The target was antibiotic biosynthesis monooxygenase from Paracoccaceae.

Target sequence: MPYVISHFFPAGTAAQYEAAMRAMNGALGRIPEGQIAHVAGPVPGGFQVIAIQESKDSWDRFMTEVFAPLMGRGIKGGFTAPPTELAFEATHFYR

Starting nanobody (VHH) binder, numbered sequentially along the chain: QVQLVETGGGSVQAGDSLTLSCAASERLSDNFFVGWYRQVPGKEREPVAALNWGTGRTNYADSVEGRFTISRDNAKNTMYLRMSSLKPEDTAVYYCAAIEAPSMFPNIFYWGQGTQVTVSS

All structures and outcomes described here were predicted computationally, and none was measured in an experiment.

The first trial introduced N107F into the binder's CDR3, and the modelled interface deteriorated. N107 had only grazed target P82 and P83, and with phenylalanine the binder could not be placed reliably. The ring may have been too bulky for this position. The starting design was retained.

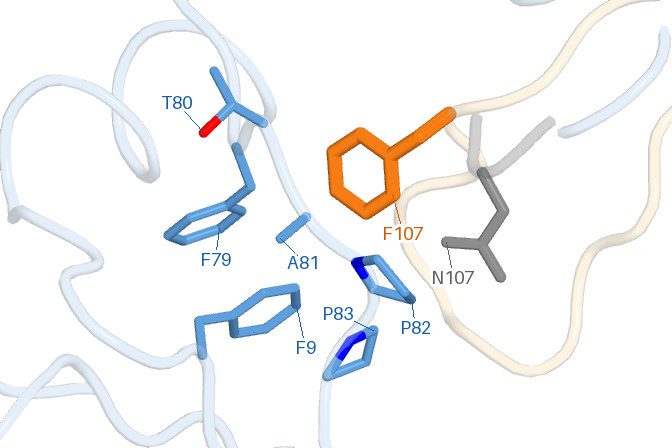
N107F near target F9 and F79 to P83, with the old side chain in gray, the new one in orange and target residues in blue. The close-ups each come from a single predicted structure, whose polar contacts are dashed; the discussion ignores those that don't recur across predictions.

With S103D, also in CDR3, the design was expected to be a weaker binder, and the mutation was dropped. The serine had lightly contacted target H7, F9, M63 and P83, whereas the aspartate variant had no dependable binding orientation. A charged group was probably difficult to accommodate in these largely nonpolar surroundings.

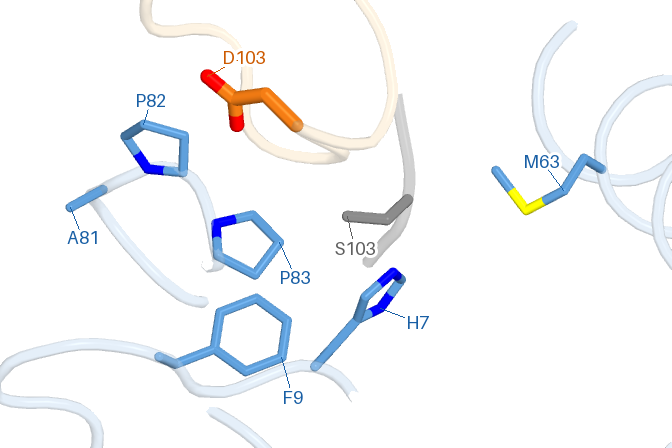
S103D, overlaid on the earlier design's pose, near target H7, F9, M63 and P83.

P102I changed the neighboring CDR3 residue and made the modelled interface worse. The proline had rested against target M63 and F67, and the variant's placement was uncertain. Isoleucine is also hydrophobic, so the loss may have reflected its different shape or the removal of proline's restraint on the loop. The starting design again remained.

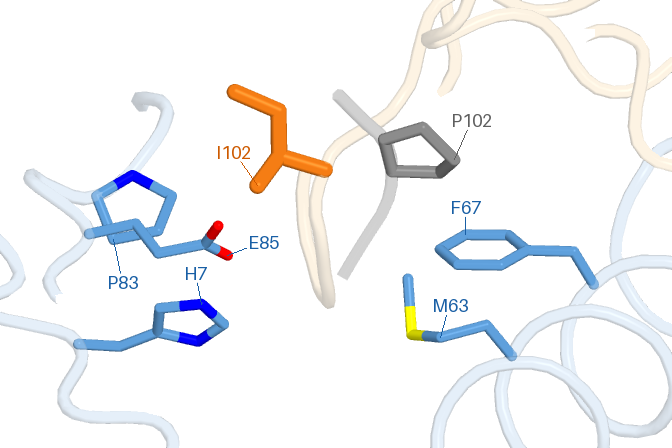
P102I near target H7, M63, F67 and P83.

Trial 4 combined P106F and F109I in CDR3. The modelled interface improved, making this the best design so far. Whereas P106 had just brushed target I75, F106 lay along the target loop from F79 to P83, a plausible surface for a broad ring. Binder residue 109 exchanged contact with target M71 for G72. Elsewhere, binder R57 gained a salt bridge to target E65, and binder F105 reached target H38. The benefit could not be assigned to either mutation alone.

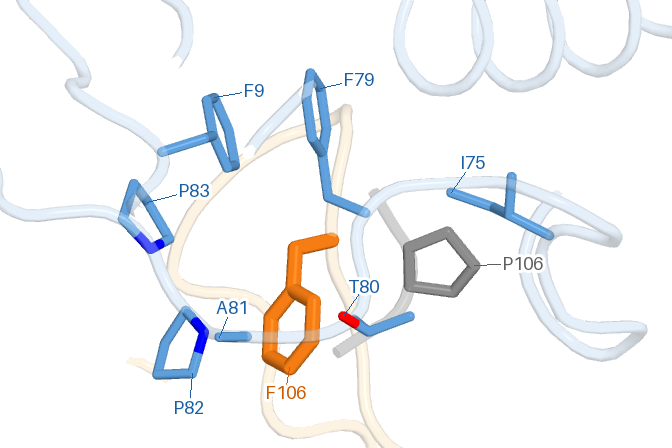
P106F, with the old binder overlaid on the new pose, near target I75 and F79 to P83.

Adding N59T in CDR2 gave what was expected to be a stronger binder, and it was carried forward. The asparagine had contacted target T64 and E65, while the threonine contacted E65 and P69, where its methyl group may have suited the proline ring. Binder N52 also came against target T64, and binder I109 shifted from target G72 to M71.

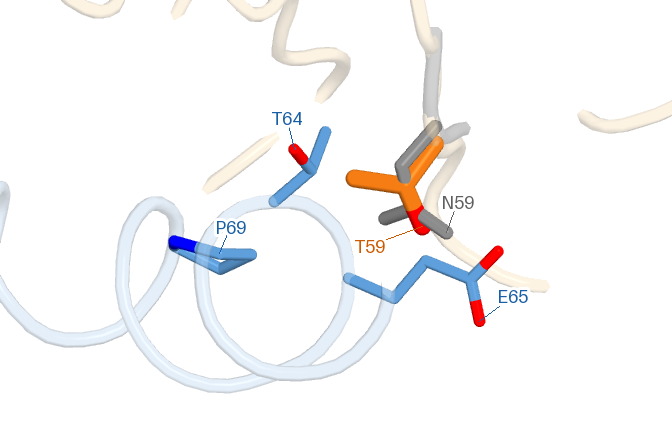
N59T near target T64, E65 and P69.

Trial 6 paired T58N in CDR2 with M104D in CDR3, and the modelled interface deteriorated. Binder residue 58 made only marginal contact in either form. M104 had sat among target M24, F62, M63 and F67, but D104 merely skimmed P82 and P83, and binder S103 lost a hydrogen bond to target H7. Putting a charge into a hydrophobic patch was the likelier cause, though it was not tested separately. Neither mutation was kept.

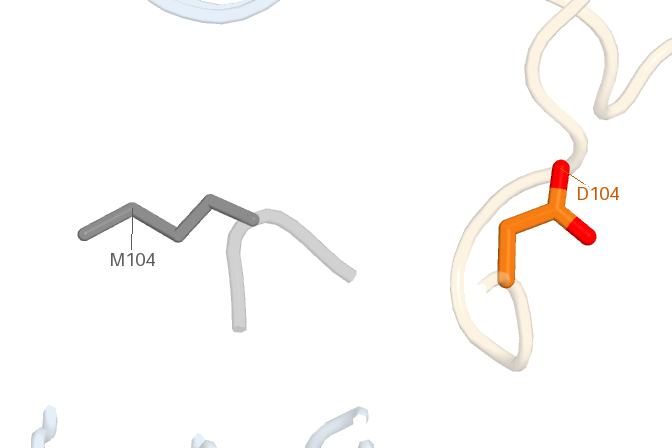
M104D, with the old binder overlaid on the new pose and no target residue close enough to be drawn.

T55N in CDR2, together with I109F in CDR3, yielded a design expected to be a much weaker binder, which was discarded. Binder T55 had hydrogen-bonded to target D60, and binder I109 had touched target M71. No reliable complex emerged for the variant. Phenylalanine had occupied position 109 in the starting design, which cast suspicion on T55N, but the surrounding sequence had since changed.

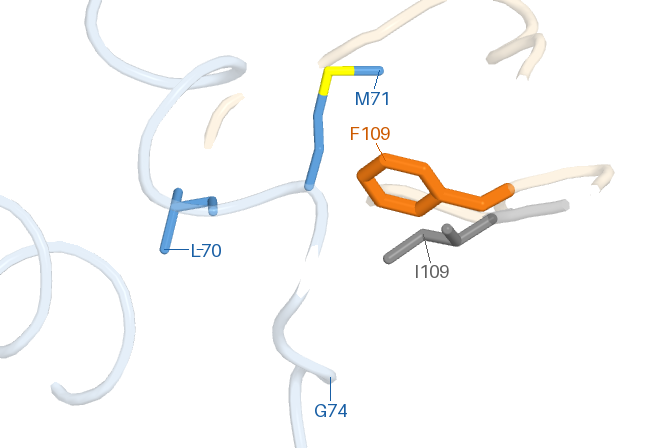
I109F near target L70, M71 and G74.

The modelled interface also deteriorated with S103A in CDR3, so the serine stayed. Its hydrogen bond to target H7 and its packing against H7 and F9 disappeared, leaving alanine in contact with P83 alone. Farther away, binder T55 lost its hold on target D60. Together with the aspartate result, this suggested a preference for a small, uncharged polar side chain.

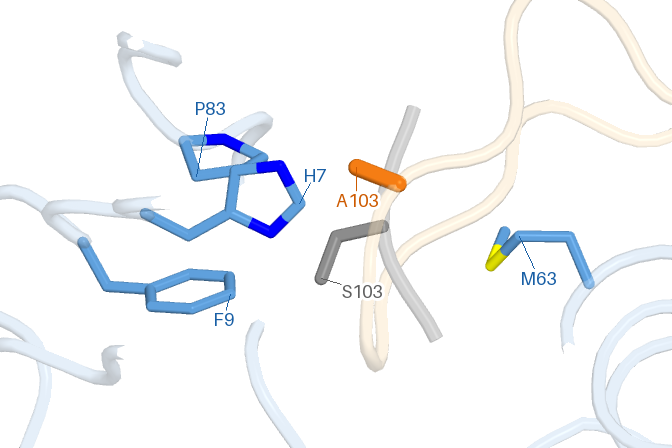
S103A near target H7, F9, M63 and P83.

In trial 9, R57T in CDR2 and I99F in CDR3 caused a large deterioration of the modelled interface and were rejected. Binder R57 had formed salt bridges with target D57, D60 and E65, while binder I99 had packed against target M71. The variant's position on the target was unresolved. Threonine could not supply arginine's charge or reach, although crowding by the new ring may also have contributed.

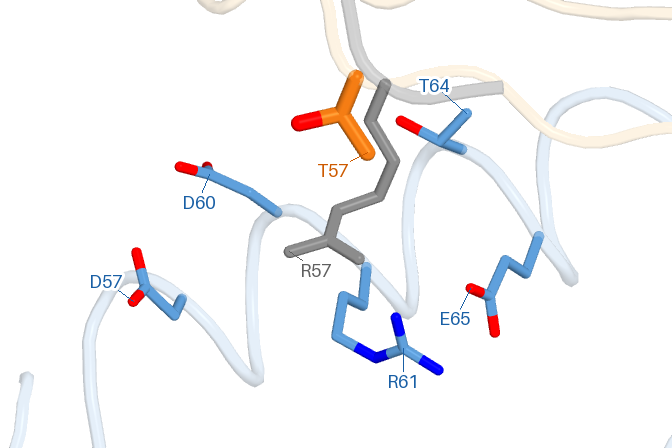
R57T near target D57, D60, R61, T64 and E65.

The combination of T59K in CDR2 and F105S in CDR3 was expected to give a weaker binder and was set aside. Binder F105 had been surrounded by target F9, Y17, A20, M21, H38, V49 and F79, of which serine retained only F79. Binder K59 contacted target A68 instead of E65 and P69, and binder R57 lost its salt bridge to E65. Vacating the mostly hydrophobic pocket was probably costly, but the lysine may have shared responsibility.

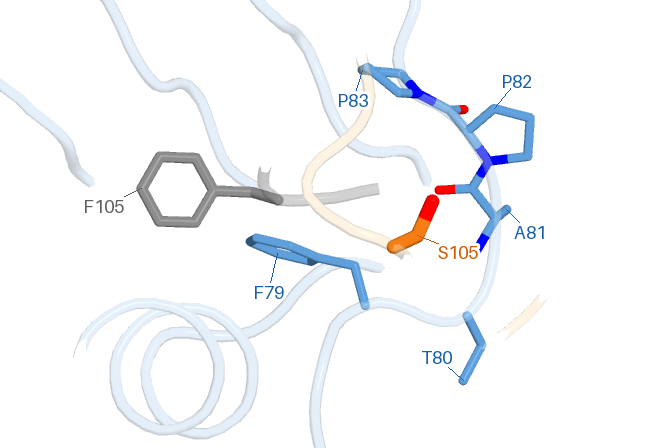
F105S, with the old binder overlaid on the new pose, near target F79 to P83.

Trial 11 made R57E in CDR2 and F106I in CDR3. The modelled interface deteriorated sharply, and both were abandoned. The mutations reversed the charge facing target D57, D60 and E65 and removed the ring lying against target T80, A81 and P82. Either change could have explained why no trustworthy binding geometry was found.

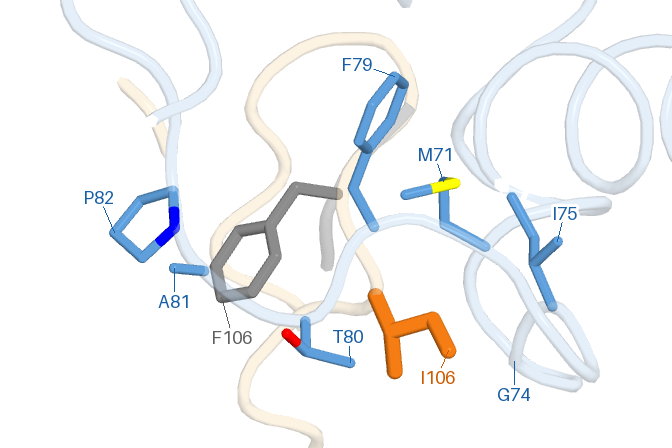
F106I near target M71, I75 and F79 to P82.

N52T alone, in CDR2, produced a design expected to be a far weaker binder, so asparagine was retained. N52 had hydrogen-bonded to target D60, whereas threonine bonded to target T64. Binder T55 also lost its hydrogen bond to D60, and binder R57 no longer packed against that residue. The shorter, branched side chain apparently unsettled the network around D60, and its new bond did not compensate.

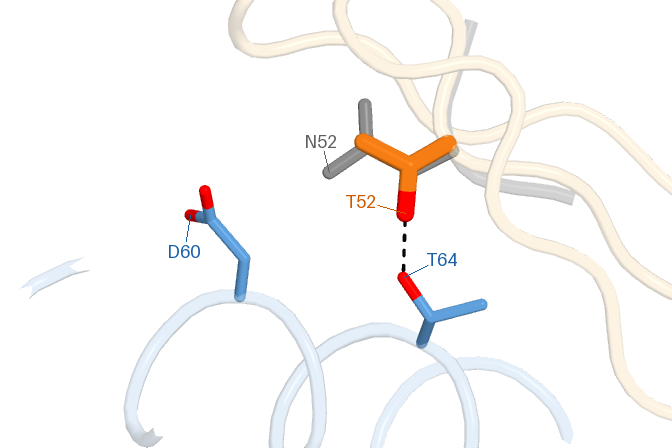
N52T near target D60 and T64.

When R57T in CDR2 was paired with S103Y in CDR3, the modelled interface deteriorated greatly, leaving the best design so far unchanged. The variant could not be positioned with confidence. It lacked the arginine that had bridged to the target's acidic residues, and it carried a large ring where serine had fitted against target H7, F9 and P83. These effects could not be separated.

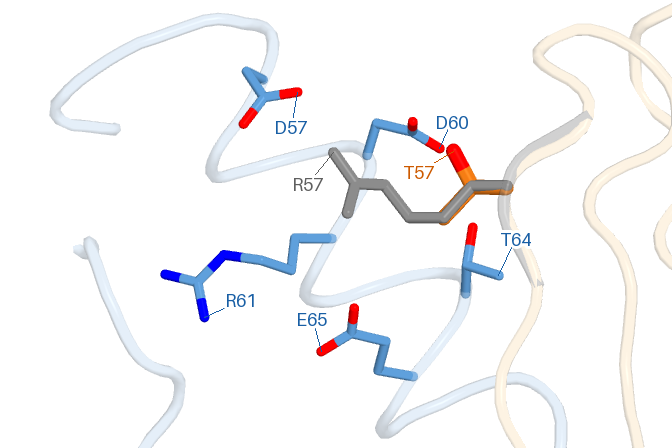
R57T, overlaid on the earlier design's pose, near target D57, D60, R61, T64 and E65.

Trial 14 tested T55D in CDR2 with F105Y in CDR3, and the result was expected to be a weaker binder. Y105 preserved the phenylalanine's pocket contacts and added a hydrogen bond to target H38. Binder D55, however, put a negative charge beside target D60, which lost its hydrogen bonds to binder residues 52 and 55 and its salt bridge to binder R57. Repulsion was the more plausible explanation, but tyrosine was never assessed alone. Both mutations were dropped.

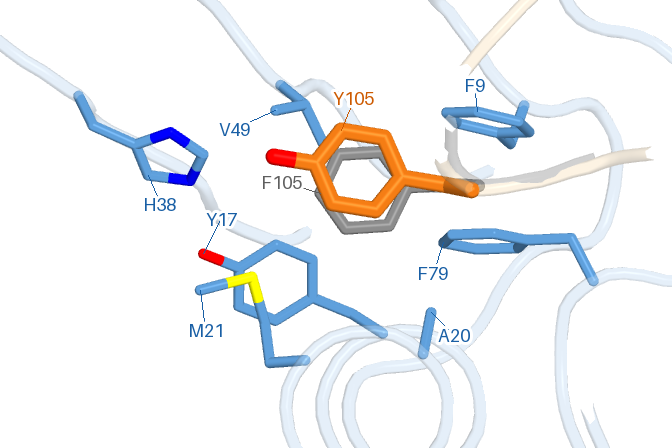
F105Y near target F9, Y17, A20, M21, H38, V49 and F79.

A large deterioration of the modelled interface followed N52V in CDR2, which was not adopted. Valine could not replace the asparagine's hydrogen bond to target D60, and the predicted complex was unreliable. As with threonine, a short, branched residue seemed a poor substitute for an amide able to reach D60.

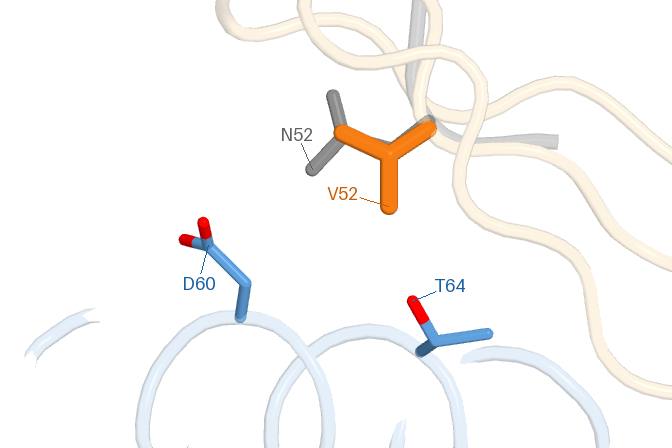
N52V near target D60 and T64.

Tested by itself, R57E in CDR2 gave what was expected to be a much weaker binder and was rejected. The glutamate touched target R61 and hydrogen-bonded to T64, but the salt bridges to target D57, D60 and E65 were gone, as were the hydrogen bonds from binder N52 and T55 to D60. Although arginine had sat near the like-charged target R61, the acidic neighbors appeared to matter more.

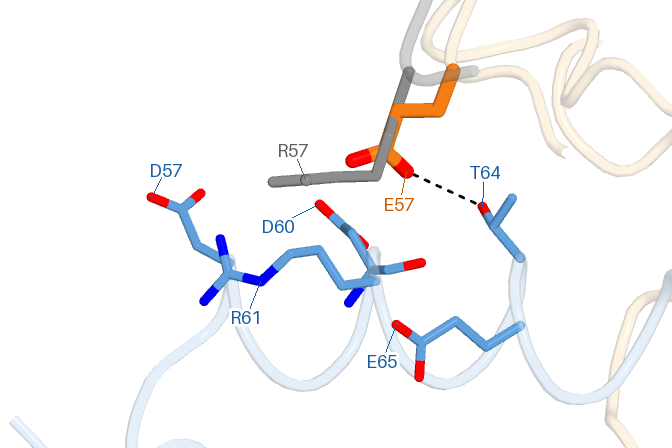
R57E near target D57, D60, R61, T64 and E65.

With N107A in CDR3, the modelled interface improved, and the variant became the best design so far. The asparagine had by then been contacting target M71, whereas alanine packed against F67. Binder F105 gained a backbone-to-backbone hydrogen bond with target F79, and binder I99 met target A68, although binder S103 lost its bond to target H7. Given the earlier phenylalanine result, a small nonpolar residue may have let the loop settle more favorably.

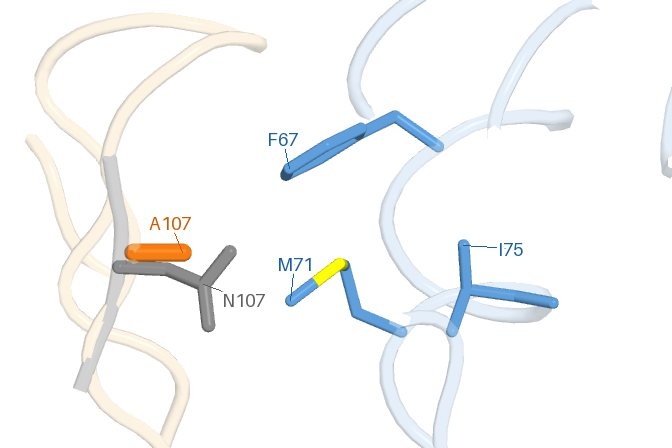
N107A near target F67, M71 and I75.

Trial 18 introduced A50M and T58I in CDR2. This design was expected to be a stronger binder and was carried forward. A50 had scarcely reached target T64 and A68, but the longer methionine packed against A68 and P69, while binder residue 58 remained peripheral. Binder framework residue Y37 gained hydrogen bonds to the backbone of target P69 and G72, though binder R57 lost its salt bridge to target E65. Better filling by methionine was a plausible explanation, but no variant isolated it.

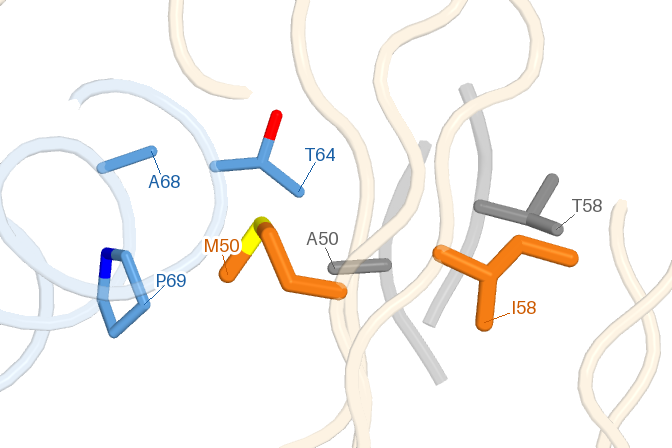
A50M and T58I near target T64, A68 and P69.

F33Y in CDR1 led to a poorer modelled interface and was not kept. Both rings packed against target M63, T64 and A68, so the contacts did not explain the difference.

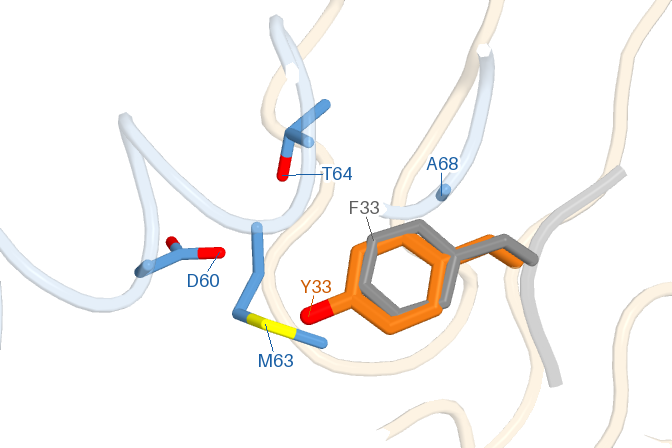
F33Y near target D60, M63, T64 and A68.

The best design overall came from trial 18 and carried A50M, T58I, N59T, P106F, N107A and F109I. Its interface was predicted with confidence, and it was expected to be a much stronger binder than the starting design.

Final sequence: QVQLVETGGGSVQAGDSLTLSCAASERLSDNFFVGWYRQVPGKEREPVAMLNWGTGRITYADSVEGRFTISRDNAKNTMYLRMSSLKPEDTAVYYCAAIEAPSMFFAIIYWGQGTQVTVSS

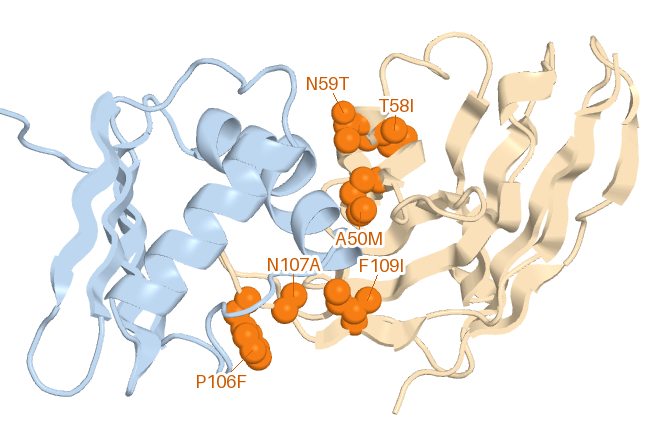
The whole final complex, with the target in pale blue, the binder in pale orange and side chains that differ from the start as orange spheres.

Overall, the predictions favored a binder with a hydrophobic CDR3 and a precisely arranged polar patch in CDR2. In the final model, binder M104 packed among target I5, H7, V49, A51, W59 and F67, and binder F105 among target Y17, A20, M21, F67, L70, I75 and F79. Binder F106 covered target T80 to P83. Around these large side chains, the preferred binder residues were compact: proline at 102, serine at 103 and alanine at 107. In CDR2, the predictions favored asparagine at 52 and threonine at 55 to hydrogen-bond with target D60, and arginine at 57 to pair with target D57 and D60. Binder F33, M50 and T59 packed along the target's helical surface from M63 to P69, supported by hydrogen bonds from binder Y37 to the target backbone and a salt bridge from binder E44 to target R73.

The predictions argued against negative charge at binder position 57, short branched residues at 52, isoleucine at 102, tyrosine at 33, aspartate or alanine at 103 and a bulky ring at 107. They also disfavored aspartate at 55 or 104 and serine at 105, although that evidence came only from paired mutations.